Q: The target is a nitroreductase/quinone reductase family protein from Nocardia: MVIITTTGAKSGRAITNPLVYLPDGDRIVLIASNGGADKHPAWYFNLLADPELTLEVGSETYRGKAELVADPERTALYDRMVERLPGFAEYRDKTSREIPVFAVYRTS

The starting antibody Fv, with each chain numbered sequentially, is: VH: EVQLVQSGAEVKKPGSSVKVSCKASGGSFSDLVISWVRQAPGQGLEWMGGILPALGLPNYAQKFQGRVTITADESTSTAYMELSSLRSEDTAVYYCARALGLIGVLDSWGQGTLVTVSS VL: NFMLTQPHSVSESPGKTVTISCTRSSGSIGDDSVYWYQQRPGSAPTTVIYRYDVRPSGVPDRFSGSIDSSSNSASLTISGLKTEDEADYYCQSSDNKRSTSVFGGGTKLTVL

Backbone model:
């Protein structure tokens, strides 16, 4: 589990969301599944407007920058999440929207 | 795959305005970020700004602040860039592009629109 | 605001390796992602590097990107150079603090 803090796209306020994540080497992967709902979660739009965020993973807190992942890598990362947490297959099946995937890189 | 088709070439007089359209297909328009980049003849690329249509949030390069207006129409899946108070140095090819964030990488580009500003 | 400086032109023979630099004027090159675009004459640009060395689908693995903190620069490297690689190349980076995007001045690659 990761706790992310994003900047609200309209409000400018700090917005905190607990998420599951996919570890991927030097980066972590966030999937905007929203439990399979037909709308993207608010933090998706927040990251498109301002890609900088704070991440809390275990006892570590650090700054990161999110990048939206294009296909075919988006689909490959989603499939890896399904292998880790099979419930993500059900989220994908519940909606016709293409579920966005972010790669988050730690900033210096 | 997102595809972007822009409006045709325009010839404008100094002091007027131009509005270039960028119609998107092959994805959900509200999920796209559309950015605008221009290129004067023989020159490099210059970022102008972009928009996140779902939120109606435009973002402008400081150089163009006050002269550029970027809008989006979700019903027609079309983004627009309007540049006012045109000068001869605004003669350029204007590109729209799908971006991966308001100031992110541009991963699909329109064909470009030549705008010529001459007296 | 920072600037991104590229050499005006580079040239090299087919089969060889060329490197195009992109030097950041202020702040660290590592603070923001660097992207690379190819523009052939008469065409719109296409993306060749998403982040340092991440390639879009269809871009050959002979294209790679890197950064060097000591020179405060990013580099695009093209190995096994082909005549079809002759184009203009642009780097781009984001200035998140000022909510703006910056392009380098561009580099004309000639394959002799």
């Amino acid at each position: 589990m990761v706790i992310i803090t994003t900047t609200g796209a309209k409000s400018g306020r700090a917005i905190t969301n607990p998420l599951v994540y996919l570890p991927d080497g030097d980066r972590i992967v966030l999937i905007a599944s929203n439990g399979g709902a037909d709308k993207h979660p608010a933090w998706y739009f927040n990251l498109l407007a301002d890609p900088e965020l704070t991440l809390e993973v275990g006892s570590e807190t650090y700054r990161g920058k999110a990048e939206l992942v294009a296909d075919p890598e988006r689909t490959a990362l989603y499939d890896r999440m399904v292998e880790r947490l099979p419930g993500f297959a059900e989220y994908r099946d519940k909606t016709s929207r293409e579920i966005p995937v972010f790669a988050v890189y730690r900033t210096s | 795959e997102v595809q972007l088709v822009q409006s045709g070439a325009e010839v404008k007089k100094p002091g007027s305005s131009v509005k270039v359209s960028c119609k998107a297909s092959g994805g959900s328009f509200s999920d796209l970020v559309i950015s605008w980049v221009r290129q004067a003849p023989g020159q490099g690329l210059e970022w102008m700004g972009g928009i996140l249509p779902a939120l109606g949030l435009p973002n402008y390069a400081q150089k163009f602040q006050g002269r550029v207006t970027i809008t989006a129409d979700e019903s027609t899946s079309t983004a627009y860039m309007e540049l006012s108070s045109l000068r001869s140095e605004d003669t350029a090819v204007y590109y729209c592009a799908r971006a991966l964030g308001l100031i992110g990488v541009l991963d699909s580009w329109g064909q470009g629109t030549l705008v010529t500003v001459s007296s | 605001n920072f600037m991104l400086t590229q050499p005006h032109s580079v040239s090299e023979s087919p089969g060889k390796t060329v490197t195009i630099s992109c030097t950041r004027s202020s702040g660290s090159i590592g603070d923001d992602s660097v992207y690379w675009y190819q523009q052939r004459p008469g065409s719109a640009p296409t993306t060749v590097i998403y982040r340092y060395d991440v390639r879009p689908s269809g871009v050959p693995d002979r294209f790679s990107g890197s950064i060097d903190s000591s020179s405060n620069s990013a580099s695009l490297t093209i190995s096994g150079l082909k005549t079809e690689d002759e184009a203009d190349y642009y780097c781009q980076s984001s200035d998140n603090k000022r909510s703006t995007s910056v392009f380098g001045g561009g580099t004309k690659l000639t394959v002799l």

A: All structures and binding changes here are computed predictions, not laboratory measurements.

Q: Heavy-chain Leu55 rests against the target's Lys10. Does p.Leu55Tyr improve predicted binding?

A: Yes, and this candidate becomes the working design. Tyr55 keeps that contact and also reaches target Ala9 and Phe45. The larger ring probably bridges loop and helix, outweighing a packing contact and a hydrogen bond lost elsewhere.

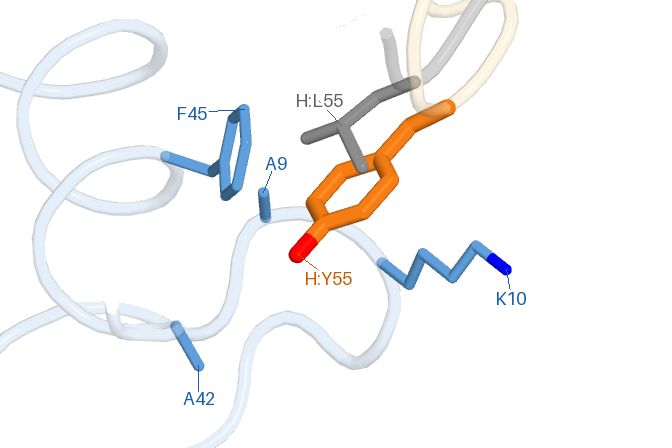
Heavy-chain p.Leu55Tyr, with the old side chain gray, the new one orange, and target Ala9, Lys10, Ala42 and Phe45 blue. In every panel, a dashed line is a polar contact in that particular model; the text follows the consensus of the predictions, so the two can differ.

Q: In heavy-chain CDR-H3, Leu100 contacts target Leu68, Gly101 grazes target Leu48, and Leu102 meets target Ala49 while hydrogen-bonding backbone to backbone with Leu48. Is p.Leu100Asp + p.Gly101Arg + p.Leu102Val deleterious?

A: Yes, it is predicted to be strongly deleterious. No reliable bound arrangement emerges. Two new charges may suit this hydrophobic patch poorly, but no single mutation can be blamed.

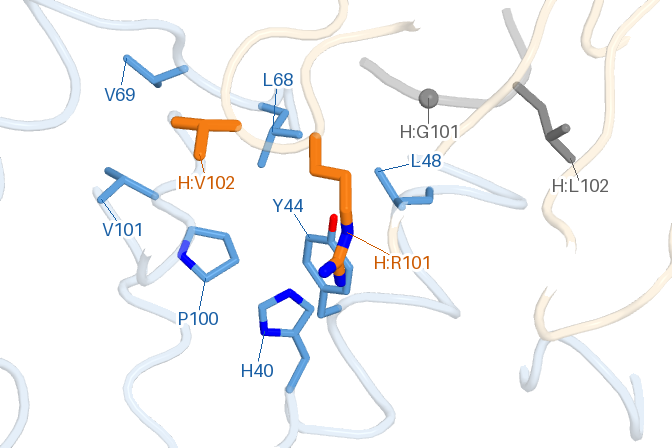
Heavy-chain p.Gly101Arg + p.Leu102Val laid onto the earlier pose, near target Tyr44, Leu48 and Leu68.

Q: Might heavy-chain p.Gly101Met alone, at the glycine grazing target Leu48, be expected to weaken binding?

A: Yes, much poorer binding is expected, and the antibody's placement is again uncertain. A long side chain probably lacks room here.

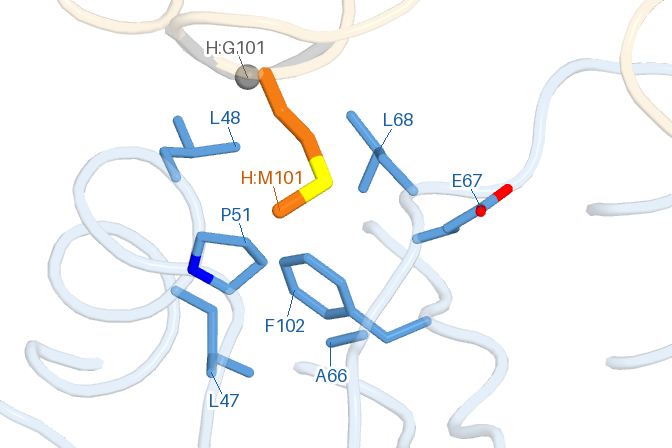
Heavy-chain p.Gly101Met among target Leu47, Leu48, Pro51 and Leu68.

Q: Light-chain Asn96 now leans on target Lys65. Does light-chain p.Asn96Thr + heavy-chain p.Gly101Ser, at that same glycine, improve binding?

A: Yes, predicted binding improves, and both mutations carry forward. Ser101 settles against target Leu48, while Thr96 contacts target Pro51 and hydrogen-bonds to Glu52 and Lys65. Serine seems small enough to fit, and threonine's hydroxyl suits charged neighbours, though either could supply the gain.

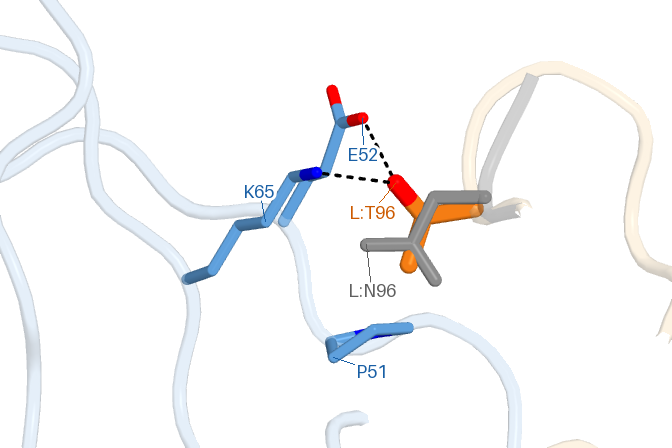
Light-chain p.Asn96Thr beside target Pro51, Glu52 and Lys65.

Q: Heavy-chain Leu100 sits against target Leu68. Is p.Leu100Tyr deleterious?

A: No, it is predicted to be advantageous and joins the working design. Tyr100 covers target Ala70 as well as Leu68, suggesting that a broad ring makes fuller use of this nonpolar surface.

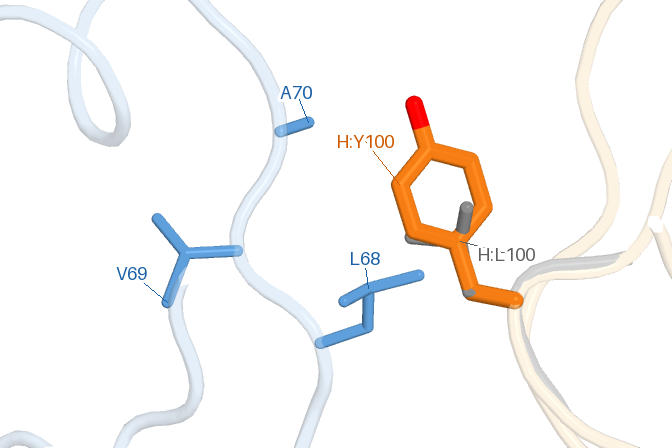
Heavy-chain p.Leu100Tyr beside target Leu68, Val69 and Ala70.

Q: Heavy-chain Val105 makes no lasting target contact. Might the p.Val105Leu candidate bind more poorly?

A: No, predicted binding is similar, so valine stays. Leucine also lacks a consistent contact. Light-chain Tyr35 and Tyr50 gain hydrogen bonds, perhaps offsetting the salt bridge lost between light-chain Arg51 and target Glu67.

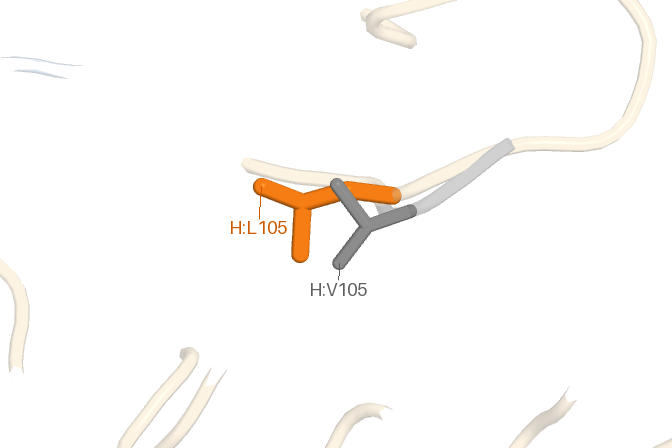
Heavy-chain p.Val105Leu, with no target residue close enough to draw.

Q: Heavy-chain Ala54 touches target Phe45, light-chain Asp32 forms a salt bridge with target Lys65, and light-chain Ser99 has no regular partner. Does heavy-chain p.Ala54Ile + light-chain p.Asp32Asn + light-chain p.Ser99Lys improve binding?

A: Yes, modelled binding improves, and all three are kept. Ile54 still meets Phe45, Asn32 hydrogen-bonds to Lys65, and Lys99 only brushes target Asp50. Heavy-chain Ile103 now reaches target Pro51, and light-chain Asp31 and Tyr35 hydrogen-bond to target Ser108 and Glu67, respectively. More hydrophobic bulk against Phe45 may help, but the contributions cannot be separated.

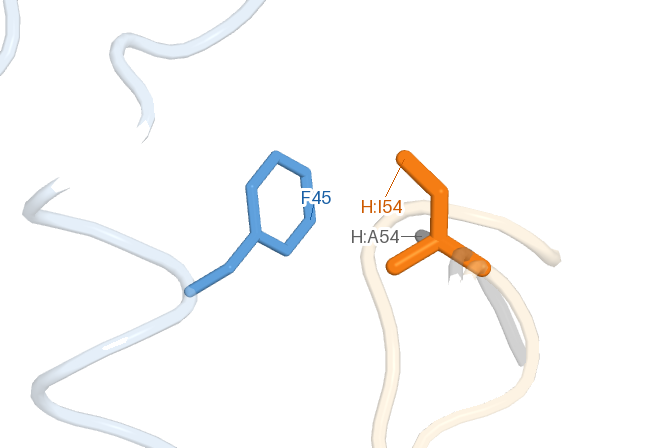
Heavy-chain p.Ala54Ile beside target Phe45.

Q: Light-chain Ser28 has no stable contact with the target. Is p.Ser28Asn deleterious?

A: No, it is predicted to be neutral and is not adopted. Asparagine finds no partner either, which probably explains why this polar swap matters little.

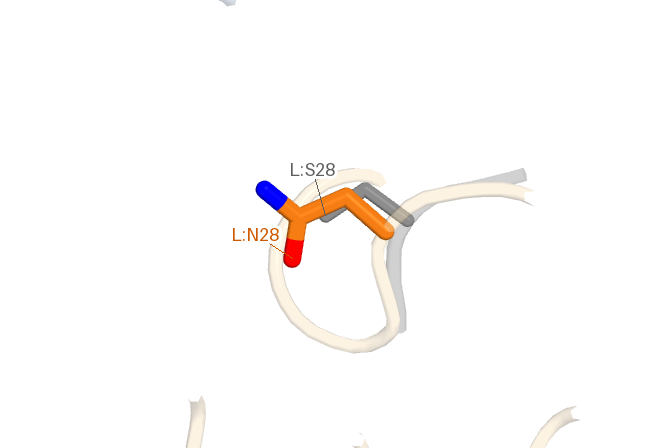
Light-chain p.Ser28Asn, with no target residue within drawing range.

Q: Heavy-chain Asp31 hydrogen-bonds to target His40 and Tyr44. Light-chain Ser57 skims target Asp71 and Pro72, and light-chain Thr96 hydrogen-bonds to target Glu52 and Lys65. Might heavy-chain p.Asp31Gln + light-chain p.Ser57Trp + light-chain p.Thr96Tyr weaken binding?

A: Yes, poorer binding is expected. Gln31 preserves the old contacts and Trp57 lies against Pro72, but Tyr96 keeps only its packing. Losing threonine's hydrogen bonds is a plausible cause, alongside the lost bond from light-chain Asn32 to target Lys65.

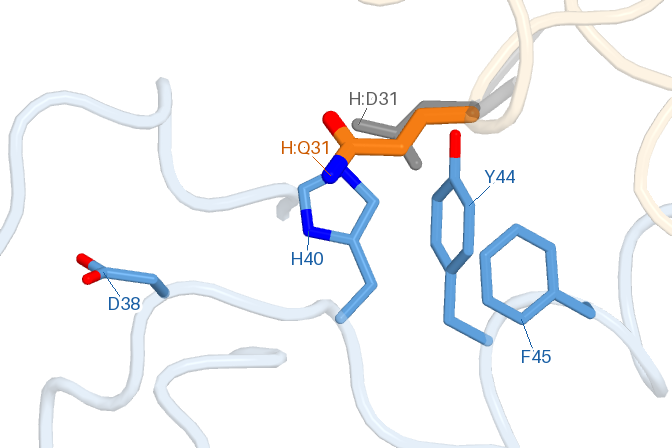
Heavy-chain p.Asp31Gln near target Asp38, His40, Tyr44 and Phe45.

Q: Heavy-chain Pro58 makes no persistent target contact. Does p.Pro58Thr improve binding?

A: No, it makes predicted binding far worse. Thr58 gains no contact, and heavy-chain Tyr100 loses its hold on target Leu68 and Ala70. Proline's rigidity may help set how the antibody sits, though the contacts do not explain this distant effect.

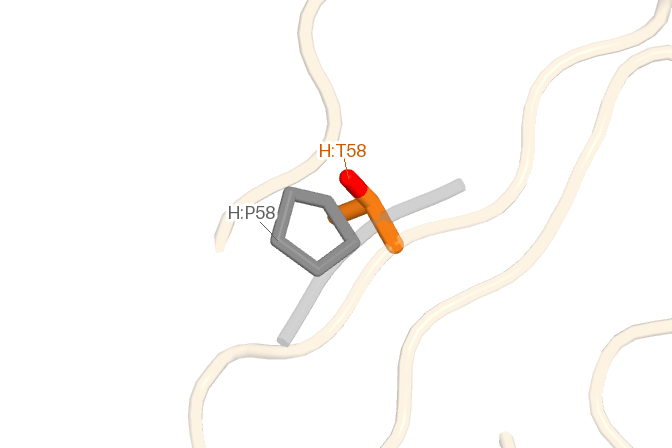
Heavy-chain p.Pro58Thr, with no target residue near enough to show.

Q: Heavy-chain Ser101 rests on target Leu48, light-chain Ser57 skims target Asp71 and Pro72, and light-chain Thr96 engages target Pro51, Glu52 and Lys65. Is heavy-chain p.Ser101Pro + light-chain p.Ser57Tyr + light-chain p.Thr96Gln deleterious?

A: Yes, severely so in the prediction, which leaves no dependable complex to inspect. Proline might distort CDR-H3, or glutamine might miss threonine's hydrogen bonds, but the cause is unresolved.

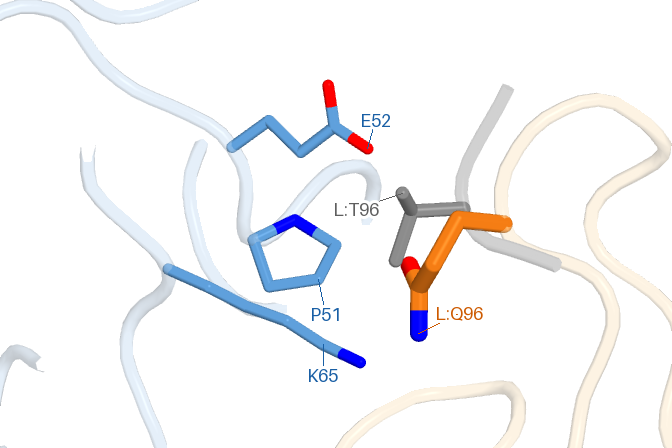
Light-chain p.Thr96Gln with target Pro51, Glu52 and Lys65.

Q: Heavy-chain Ser101 contacts target Leu48, light-chain Lys97 forms a salt bridge with target Glu52, and light-chain Ser101 has no firm contact. Might heavy-chain p.Ser101Gly + light-chain p.Lys97Ser + light-chain p.Ser101Thr weaken binding?

A: No, binding is expected to be similar, and the working design stands. Gly101 and Ser97 only graze those partners, and Thr101 finds none. Neither the serine's packing nor the salt bridge appears essential.

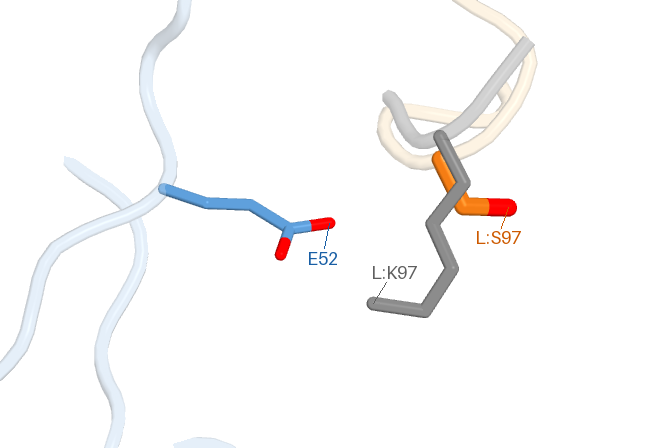
Light-chain p.Lys97Ser beside target Glu52.

Q: Neither heavy-chain Pro58 nor light-chain Pro56 consistently touches the target. Does heavy-chain p.Pro58Thr + light-chain p.Pro56Phe improve binding?

A: No, the prediction is roughly neutral, and neither is kept. Phe56 meets target Ala70, while light-chain Tyr50 gains contact with target Val69 and hydrogen bonds to Glu73 and the Ala70 backbone. Since p.Pro58Thr alone is so costly, the phenylalanine seems to compensate.

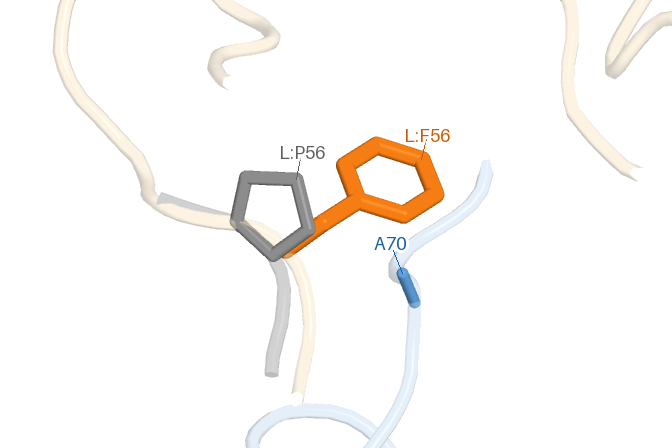
Light-chain p.Pro56Phe beside target Ala70.

Q: Is light-chain p.Pro56Phe + p.Lys97Ser deleterious, replacing that unengaged proline and the lysine paired with target Glu52?

A: No, it is computed to be neutral and is not adopted. Phe56 again reaches target Ala70, while Ser97 scarcely meets Glu52. The new ring brings no evident net gain in this combination.

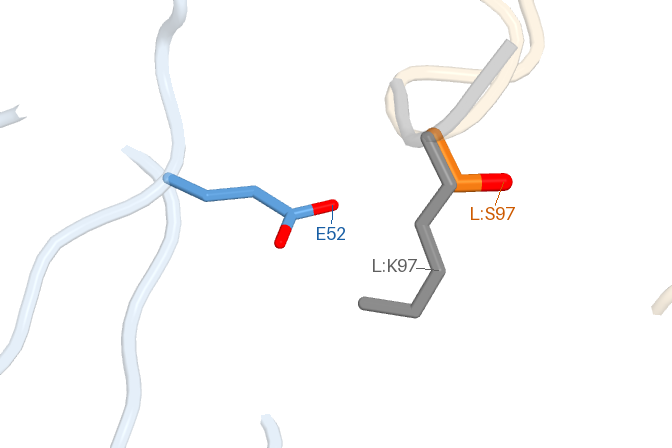
Light-chain p.Lys97Ser next to target Glu52.

Q: Heavy-chain Tyr100 spans target Leu68 and Ala70. Might the reversion p.Tyr100Leu bind more poorly?

A: Yes, poorer binding is expected, so tyrosine stays. Leucine retains Leu68 but loses Ala70, supporting the idea that the ring's reach matters.

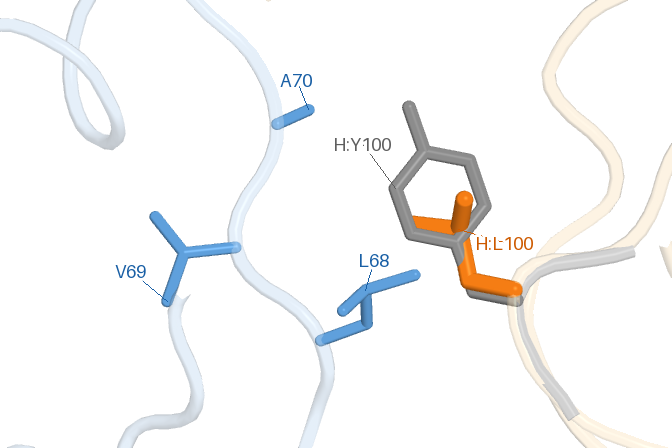
Heavy-chain p.Tyr100Leu with target Leu68, Val69 and Ala70.

Q: Heavy-chain Val105 still lacks a regular target partner. Does p.Val105Leu improve binding in the current working design?

A: No, it is again predicted to be roughly neutral and is left out. Leu105 adds no contact. Light-chain Arg51 gains a salt bridge to target Glu73 but approaches the like charge of target Arg27, so gains and losses elsewhere may cancel.

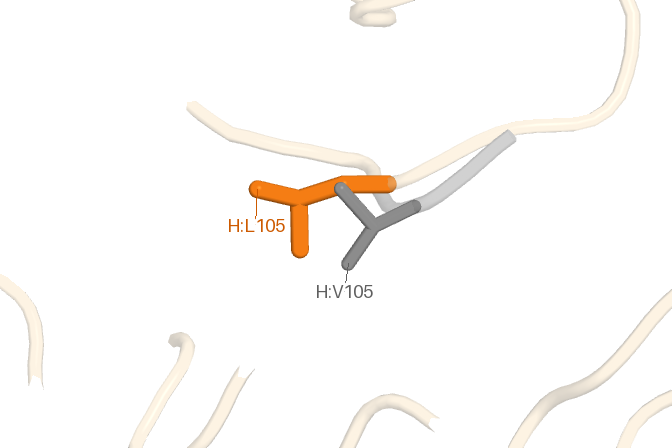
Heavy-chain p.Val105Leu, with no target residue close enough to appear.

Q: Heavy-chain Tyr55 contacts target Ala9, Lys10 and Phe45, and light-chain Asn32 hydrogen-bonds to target Lys65. Is heavy-chain p.Tyr55Ile + light-chain p.Asn32Tyr deleterious?

A: Yes, predicted binding is far worse. Ile55 misses Phe45, Tyr32 hardly meets Lys65, and light-chain Thr96 loses its hydrogen bond to that lysine. Either mutation could be responsible, and a new salt bridge from light-chain Lys99 to target Asp50 does not rescue the candidate.

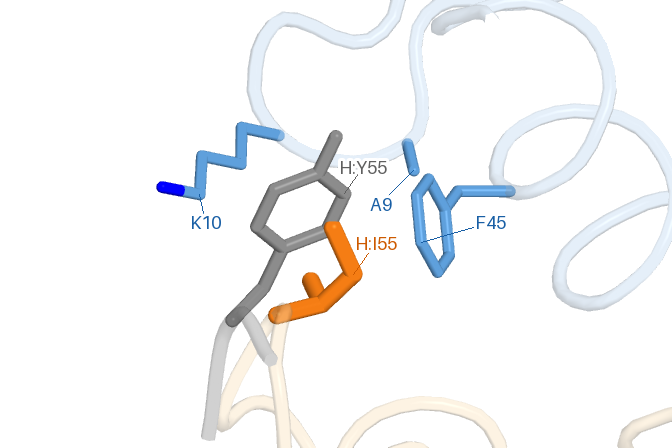
Heavy-chain p.Tyr55Ile with target Ala9, Lys10 and Phe45.

Q: Which design is best overall?

A: It carries heavy-chain p.Ala54Ile + p.Leu55Tyr + p.Leu100Tyr + p.Gly101Ser and light-chain p.Asp32Asn + p.Asn96Thr + p.Ser99Lys. It is predicted to bind far better than the start, with a confidently modelled interface.

Its sequence is: VH: EVQLVQSGAEVKKPGSSVKVSCKASGGSFSDLVISWVRQAPGQGLEWMGGILPIYGLPNYAQKFQGRVTITADESTSTAYMELSSLRSEDTAVYYCARAYSLIGVLDSWGQGTLVTVSS VL: NFMLTQPHSVSESPGKTVTISCTRSSGSIGDNSVYWYQQRPGSAPTTVIYRYDVRPSGVPDRFSGSIDSSSNSASLTISGLKTEDEADYYCQSSDTKRKTSVFGGGTKLTVL

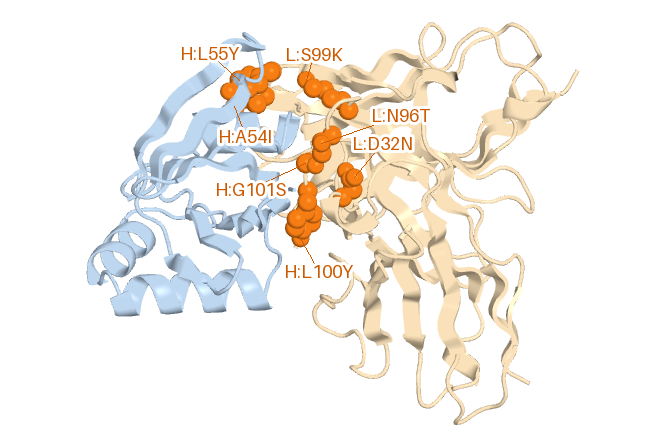
The whole final complex, with the target pale blue, the binder pale orange and side chains that differ from the start as orange spheres.

Q: What does this target want from a binder?

A: The predictions favor broad heavy-chain packing: tyrosine at 55 across target Ala9, Lys10 and Phe45, a hydrophobic neighbour at 54, and tyrosine at 100 over target Leu68 and Ala70. Heavy-chain 101 does best small, as serine or glycine, beside the backbone bond from heavy-chain Leu102 to target Leu48.

On the light chain, they favor compact hydrogen-bonding residues at 32 and 96, facing target Lys65 and Glu52, although that evidence comes from combined mutations. They disfavor long side chains at heavy-chain 101 and replacing heavy-chain Pro58 with threonine on its own. More tentatively, they argue against charges at heavy-chain 100 and 101, proline at heavy-chain 101, and bulky rings at light-chain 32 or 96.